Biochemist: The target is Metanogen output domain-containing protein: MIKLPPDIEIPDRPLDARYKGVLRGLLTRIKGLYDAIYKRYGDDGLDLIREVSSSYGRDIARRVRGDGDPLPIKDVGLYLVKVFNNMRSEGEVTEFTDKRVAIKVPLCPYPFDKVEICQAHTSMERALVQGLNPDLDYEIELSVPAGDPFCLHVLKKRM

The starting nanobody, numbered sequentially like the target, is: EVQLVESGGGLVQAGGSLRLFCAASGFDFDDYYMAWLRQAPGKRREWVAYISPGGSANYADSVRDRFTISRDNAKNTVSLQMNSLKPEDTAIYFCAAALDVLETENGPIFDQIHWGQGTQVTVSS

Modelled complex:
């Protein structure tokens, strides 16, 4: 904590409000960075975003699964919901079976407005899902940047 | 840097007892779930027990009533008391620290897990 001069105080905001404020600030800067990378480097910029995002998703999966058995699809789905909740996403699980998990997110916490950037960024979730269970596919079947009313994140068994 | 150092492993006769210890450093120990996992030869690593920051203990069915996990937040240590040991308890035992635990019908999912180097426990018949 930064010490202030005597008799000067900054009011403490509630922790939840501070968390939301910091998160929004970081996500706004991430969007700015992604937009600049894409503007300057085009498809090579998107490839960099995918590479970094995928590497991070694999790292998370290693720190969850390690050398253990692949997680069942429902457990992978529950873990992904936990990740979304940490980002303060709001939505609902609309399908939850041994074959398919679907997560509806009407308001994405990321302020991305370009489909290409959203797809590159969500390489993290794809790599995470496949790292937790190589027999699964992850896809976004509907997305707000593409003009849909909400995002629909889907886990299903790979054929 | 997170460091987890196990000790107390060894060779013991079936029916015997052994106490494992884990010394932790490099993180806020009081805020973490602590766990023991094990890996038998030719098998995948499996969870044995975990204990919440507040001291609530949970056990795999195979060790329930035989093993006791405990933590000492003043010393940043976690221990595993193993009683009534069986040959099938033979494994490398790993201390682990996790930021969170998500309980599922298939067992716990450990979030942001860190591992120790492991200590060998061998139970002879």
């Amino acid at each position: 904590m930064i010490k202030l001069p005597p008799d000067i105080e900054i009011p403490d905001r509630p922790l939840d409000a501070r968390y939301k404020g910091v998160l929004r600030g970081l996500l706004t800067r991430i969007k700015g960075l992604y937009d600049a990378i894409y503007k300057r480097y085009g498809d090579d910029g998107l490839d960099l975003i995918r590479e970094v995002s995928s590497s991070y998703g694999r790292d998370i999966a290693r720190r969850v699964r390690g050398d253990g058995d692949p997680l069942p699809i429902k457990d992978v789905g529950l873990y992904l919901v936990k990740v979304f909740n940490n980002m303060r996403s709001e939505g609902e699980v609309t399908e939850f079976t041994d074959k398919r998990v679907a997560i509806k997110v009407p308001l994405c916490p990321y302020p991305f407005d370009k489909v290409e950037i959203c797809q590159a960024h969500t390489s993290m979730e794809r790599a995470l899902v496949q790292g937790l269970n190589p027999d699964l596919d992850y896809e976004i079947e509907l997305s707000v940047p593409a003009g849909d009313p909400f995002c629909l994140h889907v886990l299903k068994k790979r054929m | 840097e997170v460091q987890l150092v196990e000790s107390g492993g060894g060779l013991v006769q079936a029916g015997g007892s052994l106490r494992l210890f884990c010394a932790a450093s490099g993180f806020d120990f009081d805020d973490y779930y602590m766990a023991w996992l094990r890996q038998a030869p030719g098998k995948r690593r499996e969870w044995v027990a975990y204990i919440s920051p507040g001291g609530s203990a949970n056990y795999a069915d195979s060790v329930r009533d035989r093993f006791t996990i405990s933590r000492d937040n003043a010393k940043n240590t976690v221990s595993l008391q193993m009683n009534s040991l069986k040959p099938e308890d033979t494994a490398i035992y790993f201390c682990a620290a996790a930021l969170d635990v998500l309980e599922t019908e298939n067992g716990p999912i450990f979030d942001q897990i860190h591992w120790g180097q492991g200590t060998q426990v061998t139970v002879s018949s």

Structural biologist: All structures here, and all verdicts on whether binding rises, falls or holds, are computed rather than measured.

Biochemist: In the binder's CDR3 loop, N106 hydrogen-bonds to target D75, I109 rests against target L71 and D75, and I113 meets target R63 through packing and a backbone hydrogen bond. Do N106->S, I109->F and I113->Y together improve recognition?

Structural biologist: No, predicted recognition worsens sharply. No reliable binding geometry emerges, and no single substitution can be blamed.

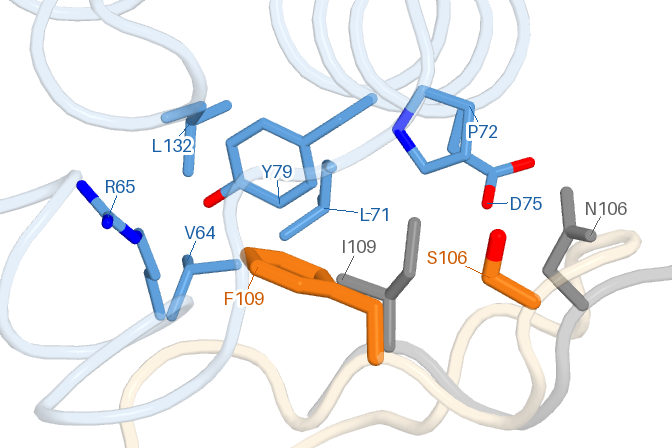
I109->F and N106->S are overlaid on the earlier pose near target L71, P72 and D75, with old side chains gray, new ones orange and target residues blue. In every panel, a dashed line is a polar contact in that particular model; some don't hold up in repeat predictions, and the text doesn't count them.

Biochemist: Binder Q112 only grazes target R63. Does Q112->Y, paired with I109->F beside target L71 and D75, weaken the interaction?

Structural biologist: Yes, the modelled interaction weakens. The binder's placement is too uncertain for contacts to explain why.

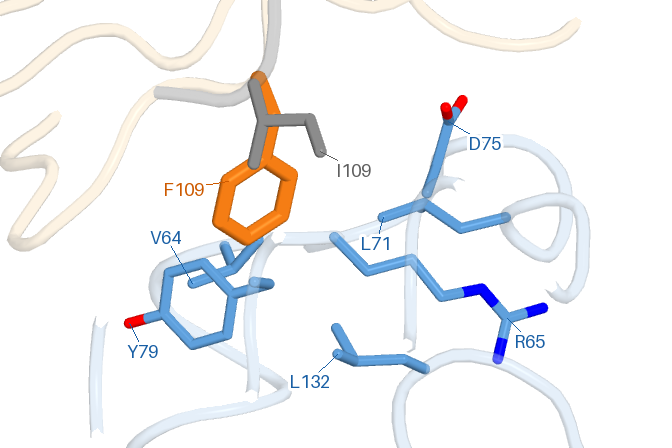
I109->F is overlaid on the earlier pose near target L71, D75 and Y79.

Biochemist: Binder D111 hydrogen-bonds to target Y79 and forms a salt bridge with target K82, while its neighbors F110 and Q112 brush target R63. Would you expect F110->L, D111->A and Q112->K to loosen the hold?

Structural biologist: Yes, the predicted hold loosens greatly, with no dependable pose. Losing the aspartate's polar contacts may contribute, as may adding lysine near an arginine.

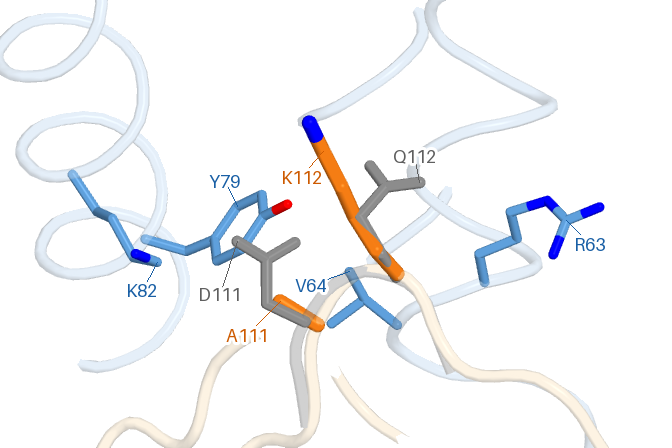
D111->A and Q112->K are overlaid on the earlier pose near target R63, Y79 and K82.

Biochemist: If I109->R, at the contact with target L71 and D75, were the only difference from our baseline, still the starting design, would binding remain the same?

Structural biologist: No, computed binding drops steeply. No trustworthy pose results, but a charged side chain probably suits this partly hydrophobic spot poorly, despite the nearby aspartate.

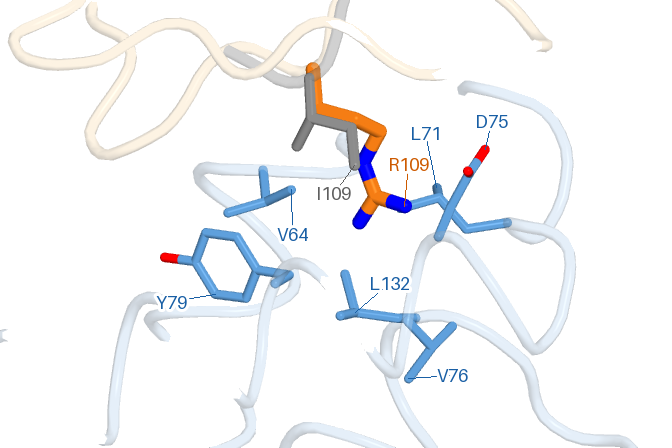
I109->R is overlaid on the earlier pose near target V64, L71 and D75.

Biochemist: Which better describes Q112->Y alone, at that glancing contact with target R63: a stronger binder or a weaker one?

Structural biologist: A stronger one in the prediction, and it becomes the baseline. The tyrosine still hardly reaches R63, so its own contacts don't explain the gain. Elsewhere, binder L102 gains packing against target Y79, while binder D111 leaves Y79 and switches its salt bridge from target K82 to R63. This also implicates I109->F in the earlier pair's setback.

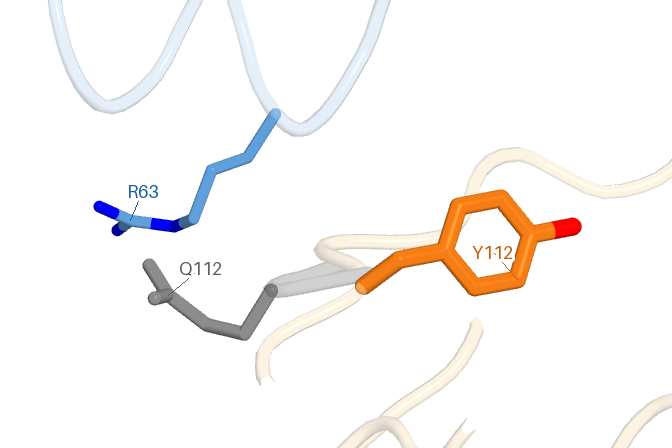
Q112->Y is shown beside target R63.

Biochemist: Binder P108 has no stable target contact, and I113 now only skims target R63. How do P108->V and I113->Y change affinity?

Structural biologist: They probably raise it, by the prediction, and both carry forward. Y113 lies against target R63 and hydrogen-bonds to it, while V108 makes no lasting contact. Binder T104 and N106 add packing on target L78 and D75, respectively. Tyrosine offers arginine both a flat ring and a hydroxyl, a plausible reason, though removing proline could also help the loop settle.

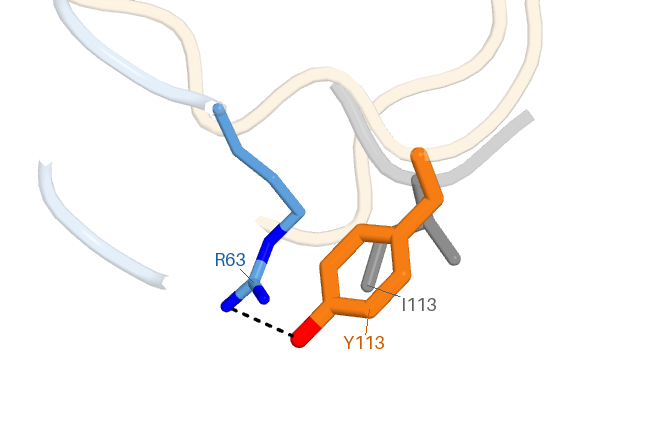
I113->Y is shown beside target R63.

Biochemist: Binder I109 now touches target L71, D75 and Y79. F110 brushes target R63 and V64, while D111 pairs with that arginine and contacts that valine. Do I109->F, F110->L and D111->N improve recognition?

Structural biologist: Yes, predicted recognition improves, making this the baseline. F109 sits against target L71 and D75, and L110 remains peripheral. N111 keeps the V64 contact and hydrogen-bonds to target R63 and Y79. Binder V101 gains a backbone hydrogen bond to target K82, while T104 loses target L78.

An amide both donates and accepts hydrogen bonds, which may suit position 111, but no substitution is isolated. Phenylalanine at 109 looks unfavorable in the earlier pair, so it either depends on context or is outweighed here.

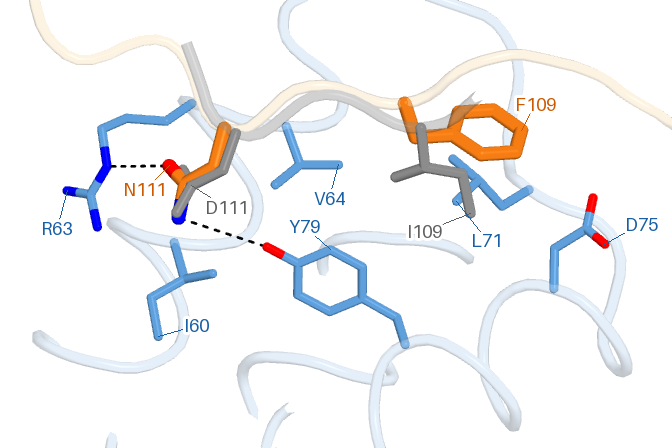
D111->N and I109->F are shown with target R63, V64, L71, D75 and Y79.

Biochemist: Binder N111 bonds to target R63 and Y79, Y112 grazes that arginine, and Y113 bonds to it. Do N111->A, Y112->A and Y113->D weaken the interaction?

Structural biologist: Yes, the modelled interaction is far weaker, with no convincing pose. An aspartate near R63 apparently cannot make up for losing an amide and both rings.

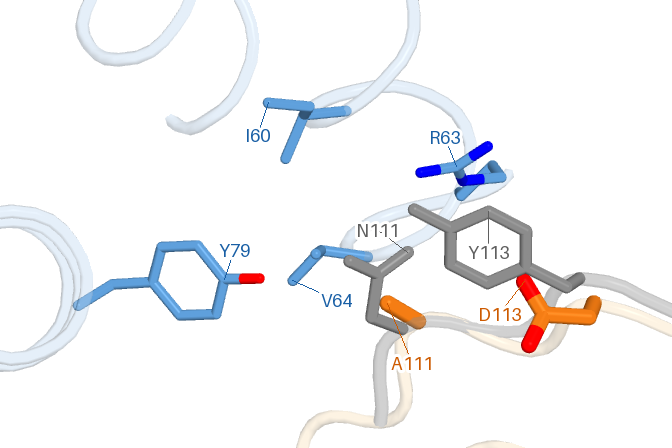
N111->A and Y113->D are shown with target R63, V64 and Y79.

Biochemist: Target K82 forms a salt bridge with binder D100 and a hydrogen bond with V101's backbone, while binder T104 bonds to target D75. Would you expect D100->E, V101->Q and T104->V to loosen the hold?

Structural biologist: Yes, it is predicted to loosen greatly, and the placement becomes uncertain. Valine lacks threonine's hydrogen-bonding hydroxyl, and the longer glutamate may misplace its charge. Either could contribute.

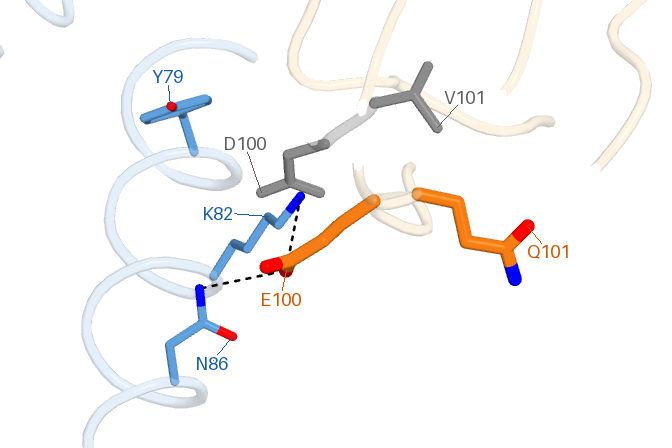
D100->E and V101->Q are shown with target Y79, K82 and N86.

Biochemist: Binder L102 nestles against target L78, Y79 and K82, N111 links target R63 and Y79, and Y112 skims R63. With only L102->Y, N111->P and Y112->F changed, would binding remain the same?

Structural biologist: No, computed binding falls sharply. Without a reliable pose, I can only infer that tyrosine crowds the leucine's site, or that proline removes hydrogen bonds and constrains the loop.

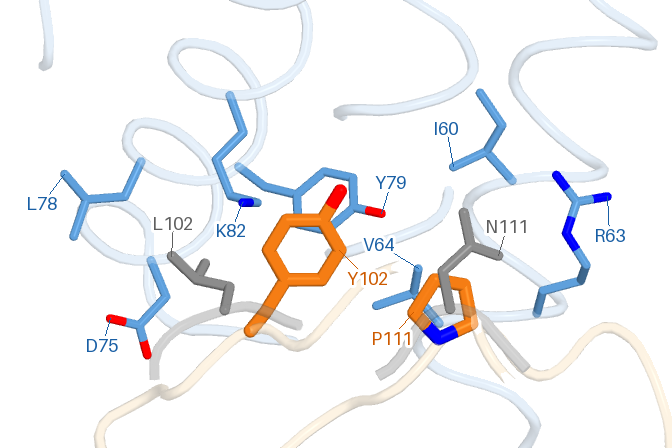
L102->Y and N111->P are overlaid on the earlier pose near target R63, L78, Y79 and K82.

Biochemist: Binder F109 contacts target L71 and D75, and L110 scarcely meets target R63 and V64. Is the variant with F109->L and L110->Y stronger or weaker than the baseline?

Structural biologist: Much weaker, as predicted, with no settled geometry. Shrinking 109 may cost packing, while enlarging 110 may disturb the loop.

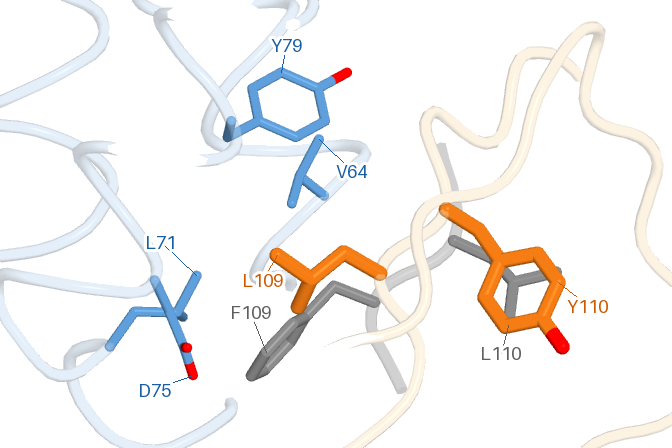
F109->L and L110->Y are shown with target V64, L71, D75 and Y79.

Biochemist: Binder N106 touches target P72 and hydrogen-bonds to target D75. How does N106->S change affinity?

Structural biologist: It probably leaves predicted affinity about unchanged, and the baseline keeps asparagine. Serine preserves the D75 bond, which may be what matters here, although the packing at 106 disappears, as does binder N111's bond to target Y79.

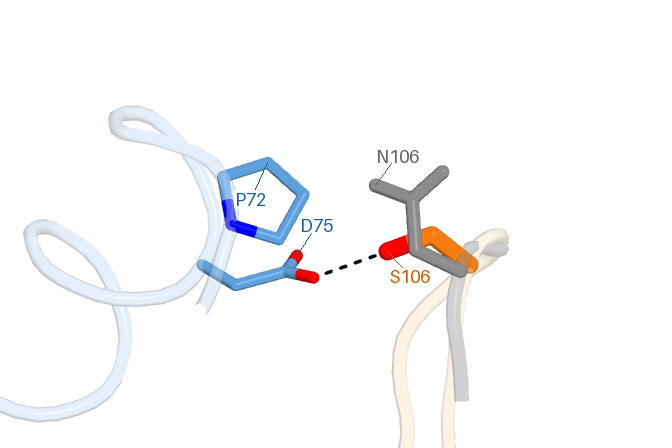
N106->S is shown with target P72 and D75.

Biochemist: Binder L102 lies against target L78, Y79 and K82, and T104 both packs and bonds with target D75. Do L102->I and T104->S improve recognition?

Structural biologist: No, modelled recognition worsens. I102 keeps those partners and adds D75, and binder D100 gains a hydrogen bond to target Y79. S104 retains its bond but loses its packing. Threonine's methyl or leucine's shape may matter more than the added contacts.

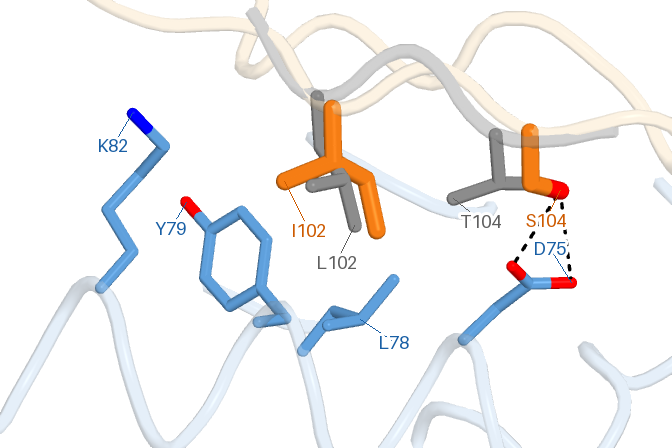
L102->I and T104->S are shown with target D75, L78, Y79 and K82.

Biochemist: This step alters those same positions plus binder N111, the partner of target R63 and Y79. Do L102->D, T104->R and N111->W weaken the interaction?

Structural biologist: Yes, severely in the prediction, leaving no credible pose. Likely liabilities are a charge against hydrophobic target L78 and bulky replacements for compact hydrogen-bonding residues.

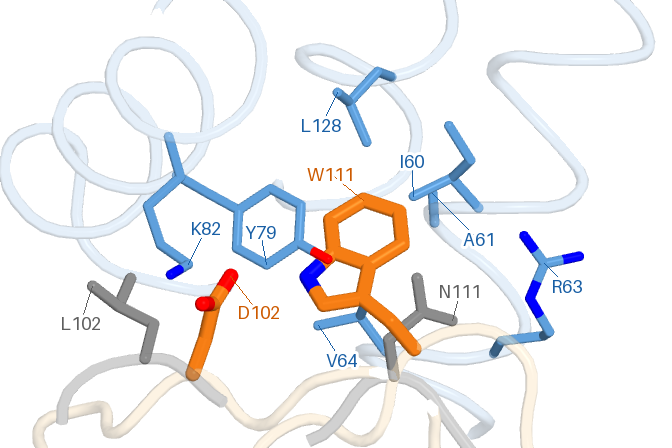
N111->W and L102->D are overlaid on the earlier pose near target R63, V64, Y79 and K82.

Biochemist: Binder Y112 hardly touches target R63. Would you expect Y112->A to loosen the hold?

Structural biologist: Yes, the predicted hold loosens. Alanine grazes R63 too, so contacts don't explain it. The ring may instead support the loop's shape.

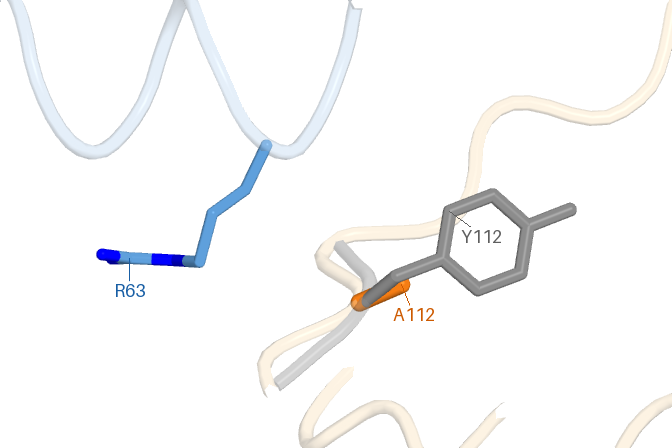
Y112->A is shown beside target R63.

Biochemist: If F109->L, against target L71 and D75, and Y112->H, at the edge of target R63, were the only differences, would binding remain the same?

Structural biologist: No, computed binding decreases. L109 keeps L71 but loses D75, and binder N106 loses target P72. H112 gains hydrogen bonding to R63's backbone, and binder R44 gains packing on target G68. These apparently fail to offset reduced packing or the missing tyrosine.

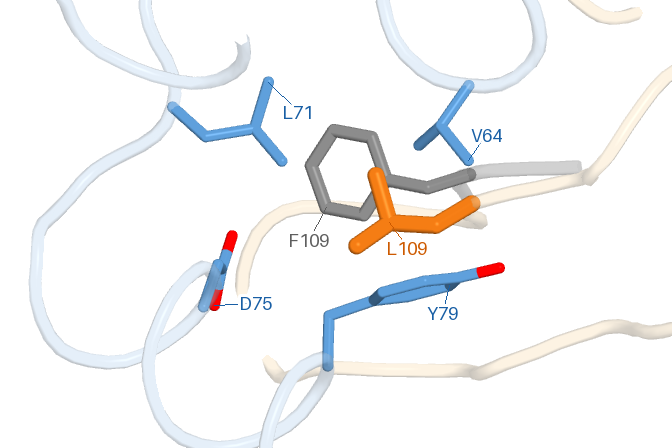
F109->L is shown with target V64, L71, D75 and Y79.

Biochemist: Binder L110 brushes target R63 and V64, and Y112 brushes R63. Do L110->N and Y112->M make a stronger binder or a weaker one?

Structural biologist: A far weaker one by prediction, with no dependable placement. Such light contacts don't explain so large a loss, so these residues may help organize CDR3.

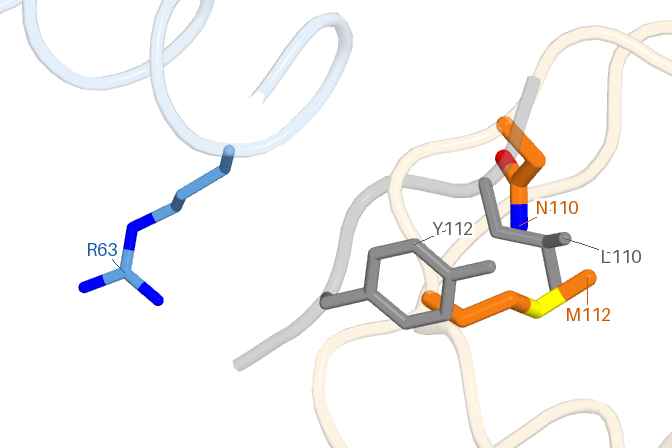
L110->N and Y112->M are shown beside target R63.

Biochemist: Which design is best overall?

Structural biologist: The one carrying P108->V, I109->F, F110->L, D111->N, Q112->Y and I113->Y. It is predicted to bind far better than the start, with moderate confidence in its interface: EVQLVESGGGLVQAGGSLRLFCAASGFDFDDYYMAWLRQAPGKRREWVAYISPGGSANYADSVRDRFTISRDNAKNTVSLQMNSLKPEDTAIYFCAAALDVLETENGVFLNYYHWGQGTQVTVSS

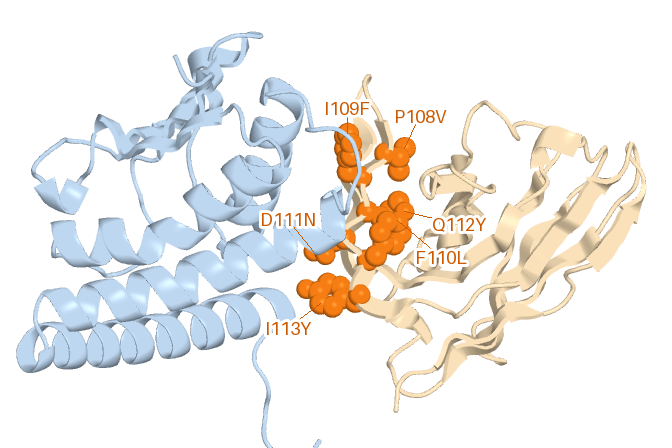
The final complex shows the target in pale blue and the binder in pale orange, with side chains that differ from the start as orange spheres.

Biochemist: What does this target want from a binder?

Structural biologist: The predictions favor a CDR3 that combines hydrophobic packing with compact polar groups. Binder L102 covers target L78, Y79 and K82, and a hydrophobe at 109, isoleucine or phenylalanine depending on context, covers target L71. Target D75 takes hydrogen bonds from binder T104 and from asparagine or serine at 106. Target R63 is met by binder N111 and Y113, though neither is tested alone. Binder D100 and framework R44 form salt bridges with target K82 and D69, respectively.

Tyrosine at 112 is favored over glutamine or alanine despite minimal contact. The predictions disfavor arginine at 109, along with combinations that put charge or bulk at 102, remove the hydroxyl at 104, or strip the small polar side chain from 111.